# Tuning a minibinder against a Streptomyces DUF3263 protein

The target is a DUF3263 domain-containing protein from Streptomyces.

Target sequence: MERMEETERTARTGQPVEAEPAESAEPTQPSPSPEPRGLGTRERAVLALERRGSAGPGAKEREIRERLGLAPVRYYQLLNALLDDPRALAHDPVTVNRLRRVREARRAER

Starting binder sequence: PPPRLTEEQVRELYESLLGRPATDSIVSDALAYFDLTGIGSLREAAENQPEVRRAFAELAEEDRRAQ

Structure prediction before any mutation:
């Protein structure tokens, strides 16, 4: 009676063997990871600026242009996307949650 | 609380400052800008008009370059 043991190859290879070894192991093994686990340098700098704060709107615009090299509208486009990015939440949950509350309150008053 | 800029007010302000109607994409980006800056009401926009005008001009330029 060849049952399950008879398919011993299939018992371990129970099937989509290729589904297991092929994709998960080779290209992204935990060697020096080329991809950051979270955010890139620019994204981290945006959240750091929001966490630190600025002396006022003019000073903030100058800091955005001079330290980050961004036009302010591009900065806020990036920040808006970051607030919906799980990697940003994982990186700086205090800042992300605060700004989500600010954004939600302002949207609700609109 | 001070009245927040509505979508309609953003369209009107943009058209007043730039001389042409905003596209839907411009309005969406402008709302995010106002939601995330300290410039969130008509009064604050007036107090920060140079910044708002520059922001709108940059949005208009991005829209022209959108392909």

The structures and binding effects described here are a prediction model's best guesses, and none has been measured.

1. Changing the binder's Arg4 to Glu and Leu36 to Ile greatly reduces predicted binding. In the starting design, Arg4 lies in a loop against the target's Arg106 and Glu109, while Leu36, on helix 2, nestles among the target's Tyr76, Leu79, Asn80 and Arg103. The altered binder cannot be placed reliably, so there are no new contacts to show which substitution does the damage. The starting design remains the parent, the best design so far and the one on which the next is built.

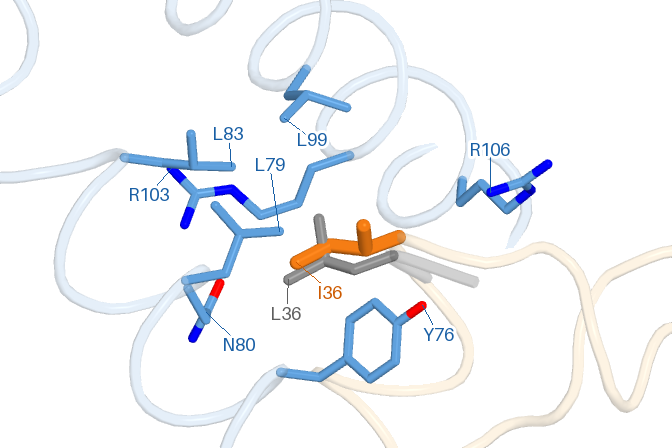
Binder Leu36 to Ile, with the old side chain in gray, the new one in orange and target residues, including Tyr76, Leu79, Asn80 and Arg103, in blue. Only one of the repeated predictions is pictured each time, with dashes for its possible hydrogen bonds; only those that persist from model to model count as bonds in the text.

2. With Asp29 to Glu on helix 2 and Arg65 to Ala on helix 4, predicted binding is essentially unchanged. Asp29 hydrogen-bonds to the target's Gln77, which the longer Glu only grazes. Ala65 removes a positive charge near the target's Arg74, and new backbone hydrogen bonds reach the target's Asn80 and Arg106. Small gains and losses may cancel, and neither substitution is kept.

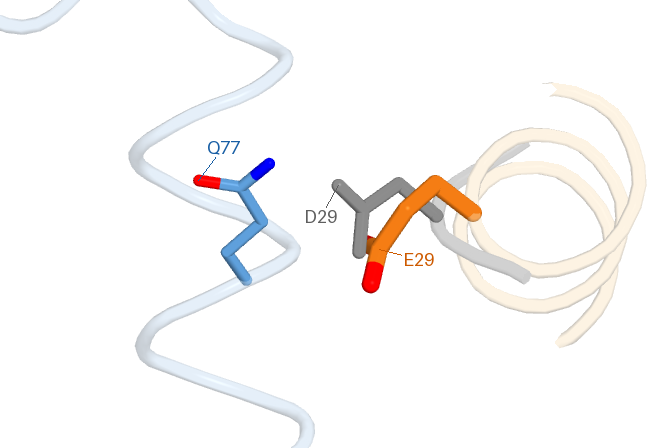
Binder Asp29 to Glu, shown with the target's Gln77.

3. Leu31 to Asp, on helix 2, scores far below the parent. Leu31 rests against the target's Arg110, and although an acid might seem a natural partner for arginine, Asp31 finds no lasting contact. Arginine also has a hydrocarbon stem, and covering it with a nonpolar side chain is probably what this position contributes.

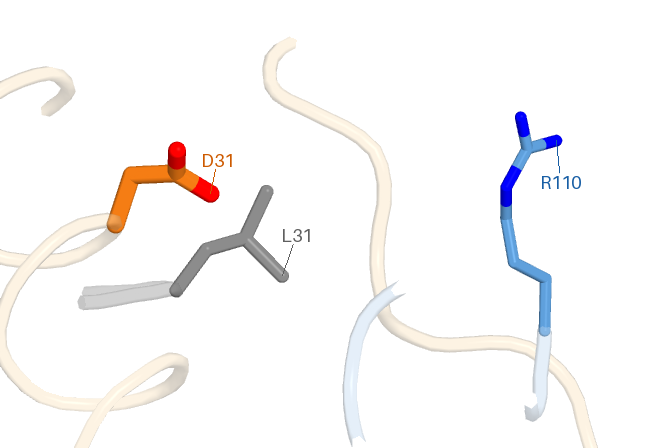
Binder Leu31 to Asp, shown with the target's Arg110.

4. Arg4 to Leu is predicted to bind more weakly. Leucine stays against the target's Glu109 but loses contact with its Arg106. Separating two positive charges might be expected to help, yet the binder's arginine seems to be worth more for its reach, or for its charge near Glu109, than it costs in repulsion.

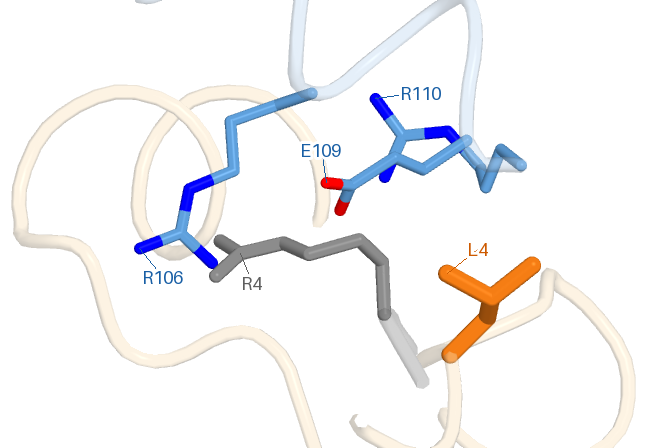
Binder Arg4 to Leu beside the target's Arg106, Glu109 and Arg110.

5. The design combining Leu36 to Phe with Glu58 to Met comes out far behind in the prediction. Phe36 still meets the target's Tyr76, Leu79 and Arg103, but trades Asn80 for Leu83. On helix 4, Met58 keeps contact with the target's Val73 while giving up Ala71 and a salt bridge to the target's Arg65. The rigid ring may fit less well than leucine, though this pair cannot separate that effect from the changes at position 58.

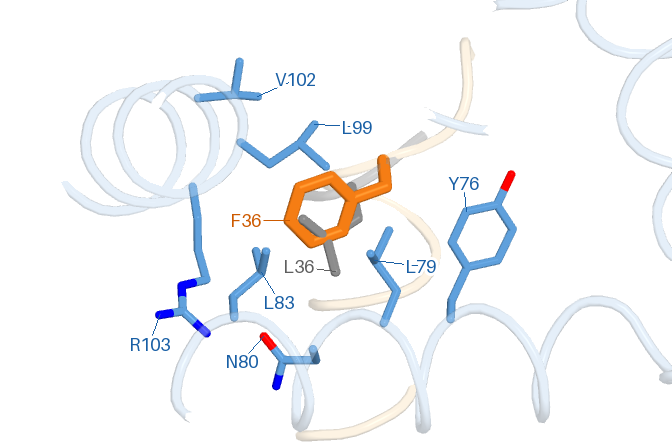
Binder Leu36 to Phe among target residues including Tyr76, Leu79, Asn80, Leu83 and Arg103.

6. Predicted binding is sharply reduced by Thr37 to Glu together with Leu59 to Tyr. Thr37, in the loop after helix 2, touches the target's Tyr76 and makes a backbone hydrogen bond with its Arg106. Glu37 gains a hydrogen bond to Tyr76 but loses the one to Arg106. On helix 4, Tyr59 sits against the target's Val73, as leucine does. Either the added charge or the added bulk could be responsible.

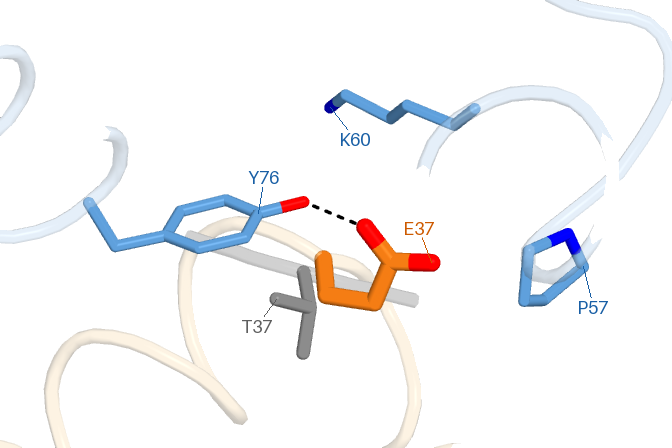
Binder Thr37 to Glu near the target's Pro57, Lys60 and Tyr76.

7. Tyr33 to Val, on helix 2, scores below the parent. Both side chains contact the target's Tyr76, but with valine the hydrogen bond from binder Asp29 to target Gln77 disappears. Valine offers less surface and is less comfortable in a helix, which may unsettle this stretch of the interface.

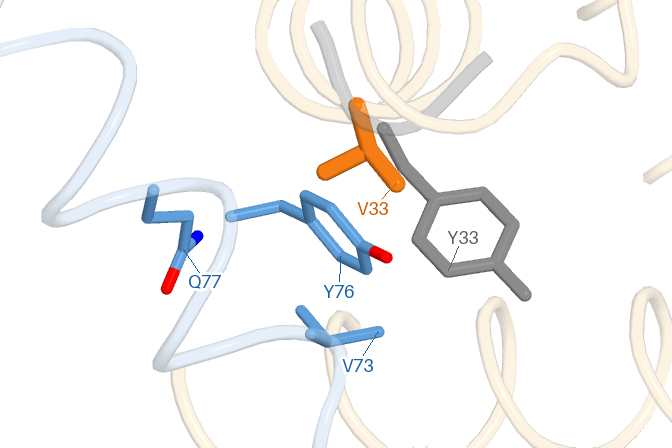
Binder Tyr33 to Val with the target's Val73, Tyr76 and Gln77.

8. Thr37 to Met, on its own, is predicted to bind much more weakly. Threonine's contacts with the target's Tyr76 and Arg106 give way to a complex too uncertain to interpret. A long nonpolar side chain may be a poor match for this loop position, but no contacts are available to confirm that.

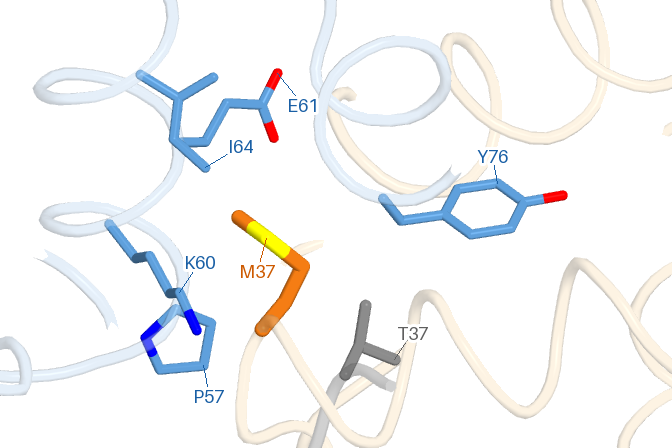
Binder Thr37 to Met with the target's Pro57, Lys60, Glu61, Ile64 and Tyr76.

9. Pairing Pro2 to Asp with Leu59 to Val puts the design far behind in the prediction. Position 2, in the opening loop, has no stable contact with the target before or after. Val59 still reaches the target's Val73, but binder Arg54 loses its salt bridge to target Glu61, and binder Glu62 its hydrogen bond to target Gln77. New contacts from the binder's Arg4 and Tyr33 do not compensate. The shorter valine may change how helix 4 sits, although it is not tested alone.

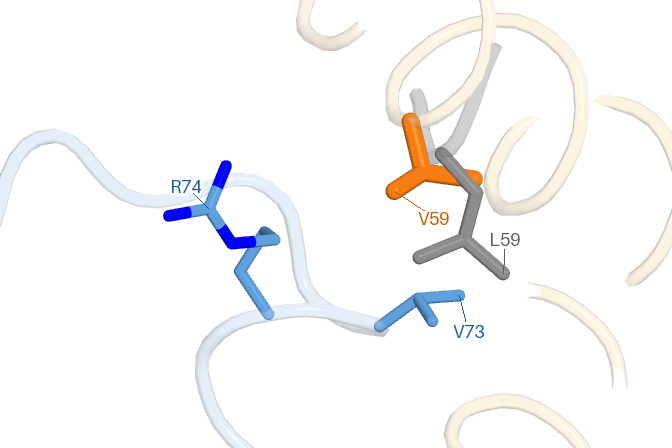
Binder Leu59 to Val near the target's Val73 and Arg74, with the old binder overlaid on the new pose.

10. Glu58 to Leu scores about level with the parent. The salt bridge to the target's Arg65 goes, as does contact with its Ala71, while Leu58 stays on the target's Val73 and adds a backbone hydrogen bond with Arg74. The binder's Tyr33 and Ala55 also close in on Val73. The salt bridge therefore looks replaceable, perhaps because nonpolar packing makes up for it. The parent keeps Glu58.

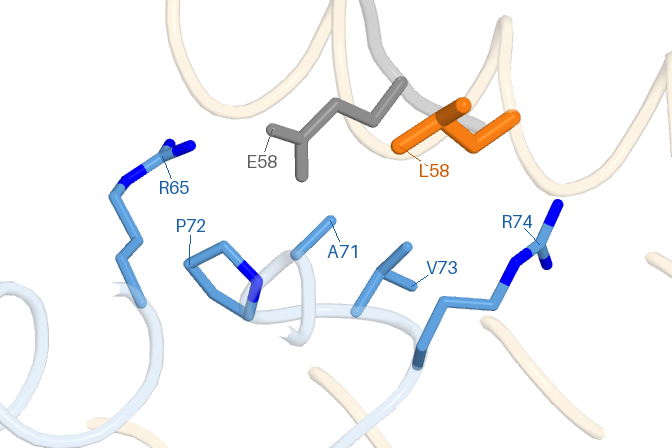
Binder Glu58 to Leu alongside the target's Arg65, Ala71, Pro72, Val73 and Arg74.

11. With Pro1 to Ser and Tyr33 to Trp, predicted binding is reduced. The first residue makes no settled contact in either form. Trp33 spans the target's Val73 as well as Tyr76, and binder Arg4 gains a salt bridge to target Glu109. These added contacts do not explain the decline, a reminder that touching more of the target need not help.

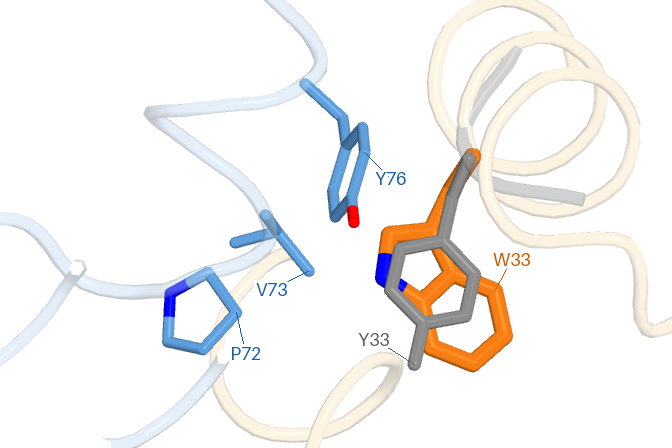
Binder Tyr33 to Trp with the target's Pro72, Val73 and Tyr76.

12. Pro1 to Tyr and Leu5 to Phe, both in the opening loop, together score below the parent. Tyr1 engages the target no more than proline does, and Phe5, like leucine, only brushes the target's Arg110. Apart from binder Tyr33 reaching target Val73, the contacts stay the same, leaving the cause unclear.

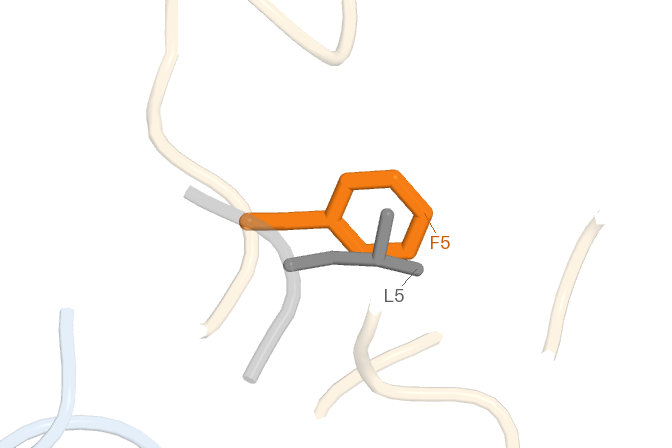
Binder Leu5 to Phe, with no target residue near enough to draw.

13. Leu36 to Tyr is predicted to bind far more weakly. Tyrosine keeps the target's Tyr76, Leu79 and Asn80 as neighbors and even hydrogen-bonds to Asn80, but it contacts Leu83 in place of Arg103. Since this substitution stands alone, the loss belongs to position 36. The site appears to prefer leucine's shape to a larger aromatic ring, which also fits the Phe36 result in design 5.

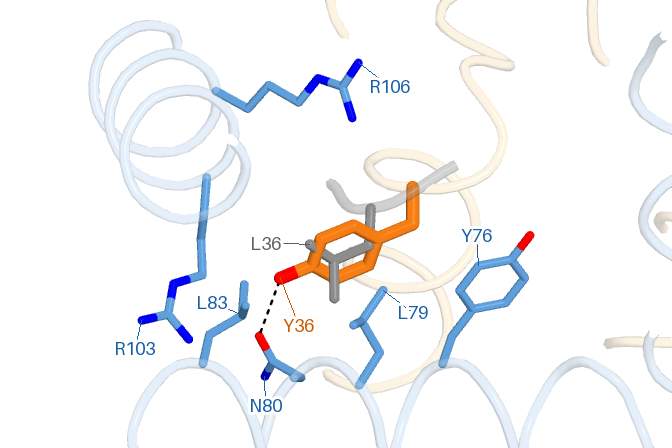
Binder Leu36 to Tyr among the target's Tyr76, Leu79, Asn80, Leu83, Arg103 and Arg106.

14. Asp35 to Tyr with Leu36 to Ile falls far behind in the prediction. In the parent, Asp35 on helix 2 forms salt bridges with the target's Arg107 and Arg110, which a neutral tyrosine cannot do. Isoleucine branches closer to the backbone than leucine and may sit awkwardly by the target's Tyr76 and Leu79. No dependable arrangement emerges, as in design 1, so suspicion falls on the shared Ile36, though neither design isolates it.

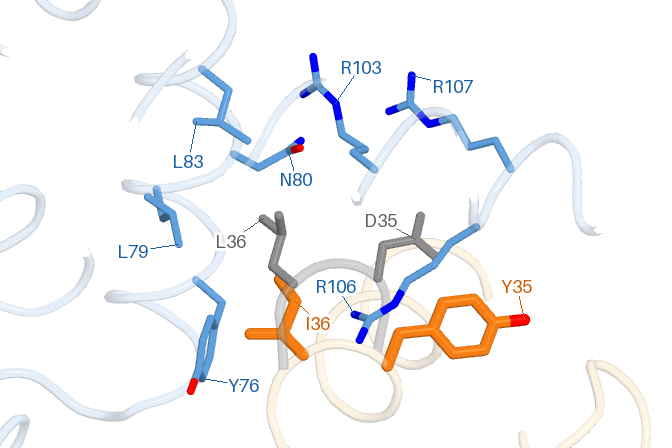
Binder Asp35 to Tyr and Leu36 to Ile, with target residues including Tyr76, Leu79, Arg103, Arg106 and Arg107.

15. Predicted binding drops steeply with Phe34 to Trp. Either ring on helix 2 makes only glancing contact with the target's Arg106. Elsewhere, binder Tyr33 picks up target Val73, and binder Glu62 loses its hydrogen bond to target Gln77. These shifts hardly explain so large an effect, and one possibility is that tryptophan disturbs the binder's own packing.

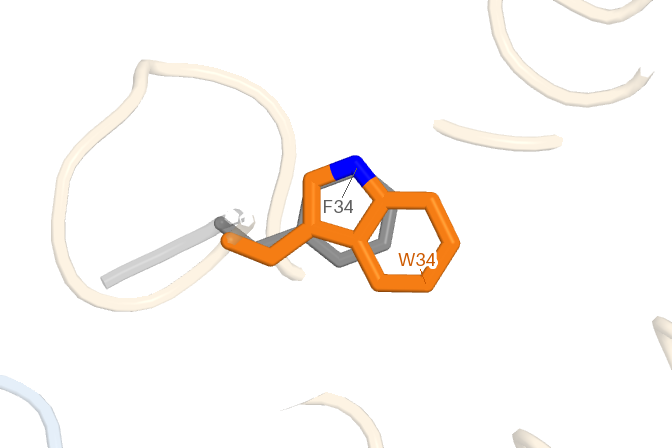
Binder Phe34 to Trp, with no target residue within drawing distance.

16. The design carrying Leu5 to Asp and Asp29 to Ser scores below the parent. Ser29 preserves the hydrogen bond to the target's Gln77, while Asp5 loses leucine's faint contact with its Arg110. Nearby, binder Arg4 stops packing against target Glu109, binder Leu31 leaves Arg110, and binder Asp35 loses its backbone hydrogen bond with target Arg106. The pattern suggests that Leu5 helps organize this end of the interface, but Ser29 may share the blame.

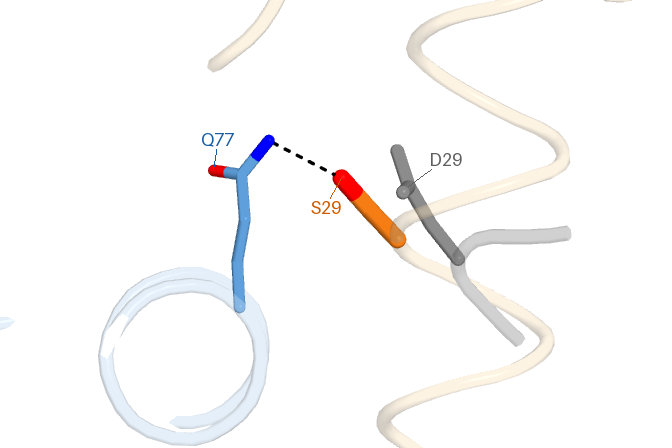
Binder Asp29 to Ser, shown with the target's Gln77.

17. With Ala32 to Ile and Thr37 to Lys, predicted binding is improved. On helix 2, Ala32 touches only the target's Asn80, whereas the larger Ile32 also reaches the target's Tyr76. Lys37 stays against Tyr76 and exchanges the backbone hydrogen bond with target Arg106 for a salt bridge to target Glu61. That glutamate gains a hydrogen bond from binder Tyr33 but loses its salt bridge with binder Arg54, and binder Leu36 slips off target Arg103. Fuller nonpolar packing, the new charge pair or both could account for the gain. This design becomes the parent.

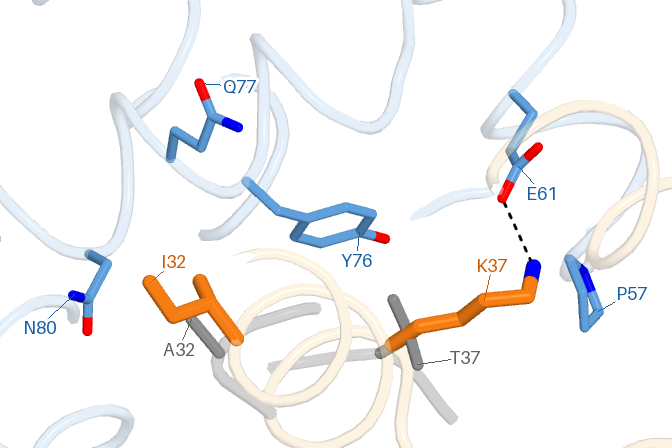
Binder Ala32 to Ile and Thr37 to Lys with the target's Pro57, Glu61, Tyr76, Gln77 and Asn80.

18. Lys37 to Ser comes out ahead of the new parent in the prediction. Serine keeps contact with the target's Tyr76 and gives up the salt bridge to its Glu61, while binder Tyr33 lets go of target Glu61 and Val73. In return, binder Leu36 regains target Arg103, and binder Ile39 settles against target Pro57. A small polar residue may let the loop seat more closely, outweighing the lost charge pair. Ser37 is kept along with Ile32.

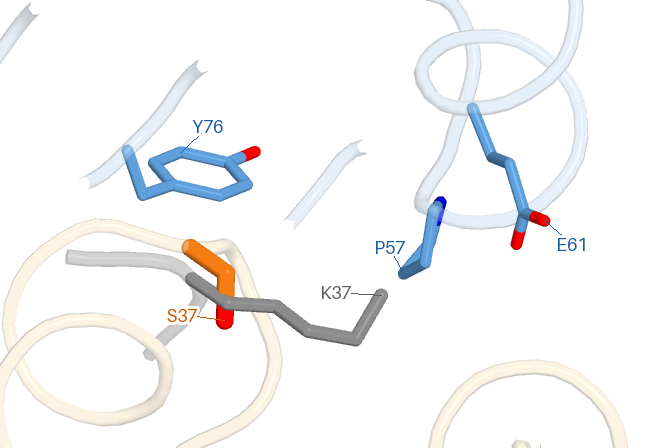
Binder Lys37 to Ser near the target's Pro57, Glu61 and Tyr76.

Design 18 is the best overall. It differs from the start by Ala32 to Ile and Thr37 to Ser, has a confidently modelled interface, and is predicted to bind far more tightly than the starting binder.

Final binder sequence: PPPRLTEEQVRELYESLLGRPATDSIVSDALIYFDLSGIGSLREAAENQPEVRRAFAELAEEDRRAQ

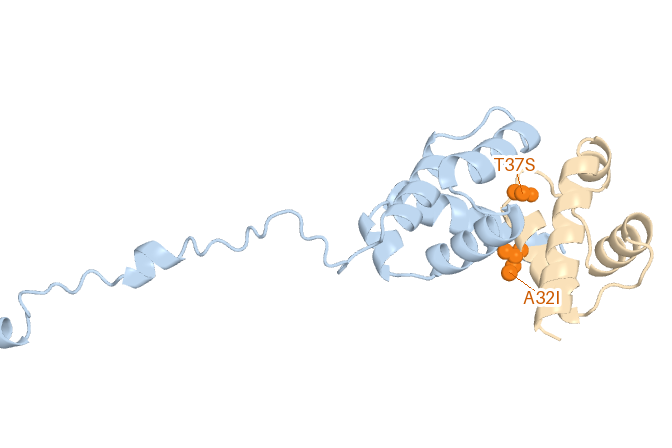
The whole final complex, with the target in pale blue, the binder in pale orange and the side chains that differ from the start as orange spheres.

The predictions favor a binder whose helix 2 fits closely around the target's Tyr76 and Asn80. Leucine is preferred at binder position 36, where Tyr alone is very costly and the designs containing Phe or Ile also fall far behind. Tyr at 33 scores above Val, and the design with Trp there loses ground too. The best combination places a larger aliphatic residue, Ile, at 32 and a small polar one, Ser, at 37, although Ile32 is never tested alone. At 37, Ser scores above Lys, Met is strongly disfavored and Glu is suspect.

Toward the target's Arg106, Glu109 and Arg110, the predictions favor keeping the binder's nonpolar Leu31, acidic Asp35 and long, basic Arg4. On helix 4, the best design holds binder Leu59 against target Val73, pairs binder Arg54 with target Glu61, and links binder Glu62 to target Arg74 and Gln77. Binder position 58 accepts either Glu or Leu, and positions 29 and 65 appear to have some freedom.

The predictions argue against placing an acid at binder position 31 merely because an arginine is close, and against enlarging the binder's Phe34 to Trp even though it scarcely meets the target. Overall, they seem to favor side chains of the right size and shape over an extra hydrogen bond or salt bridge.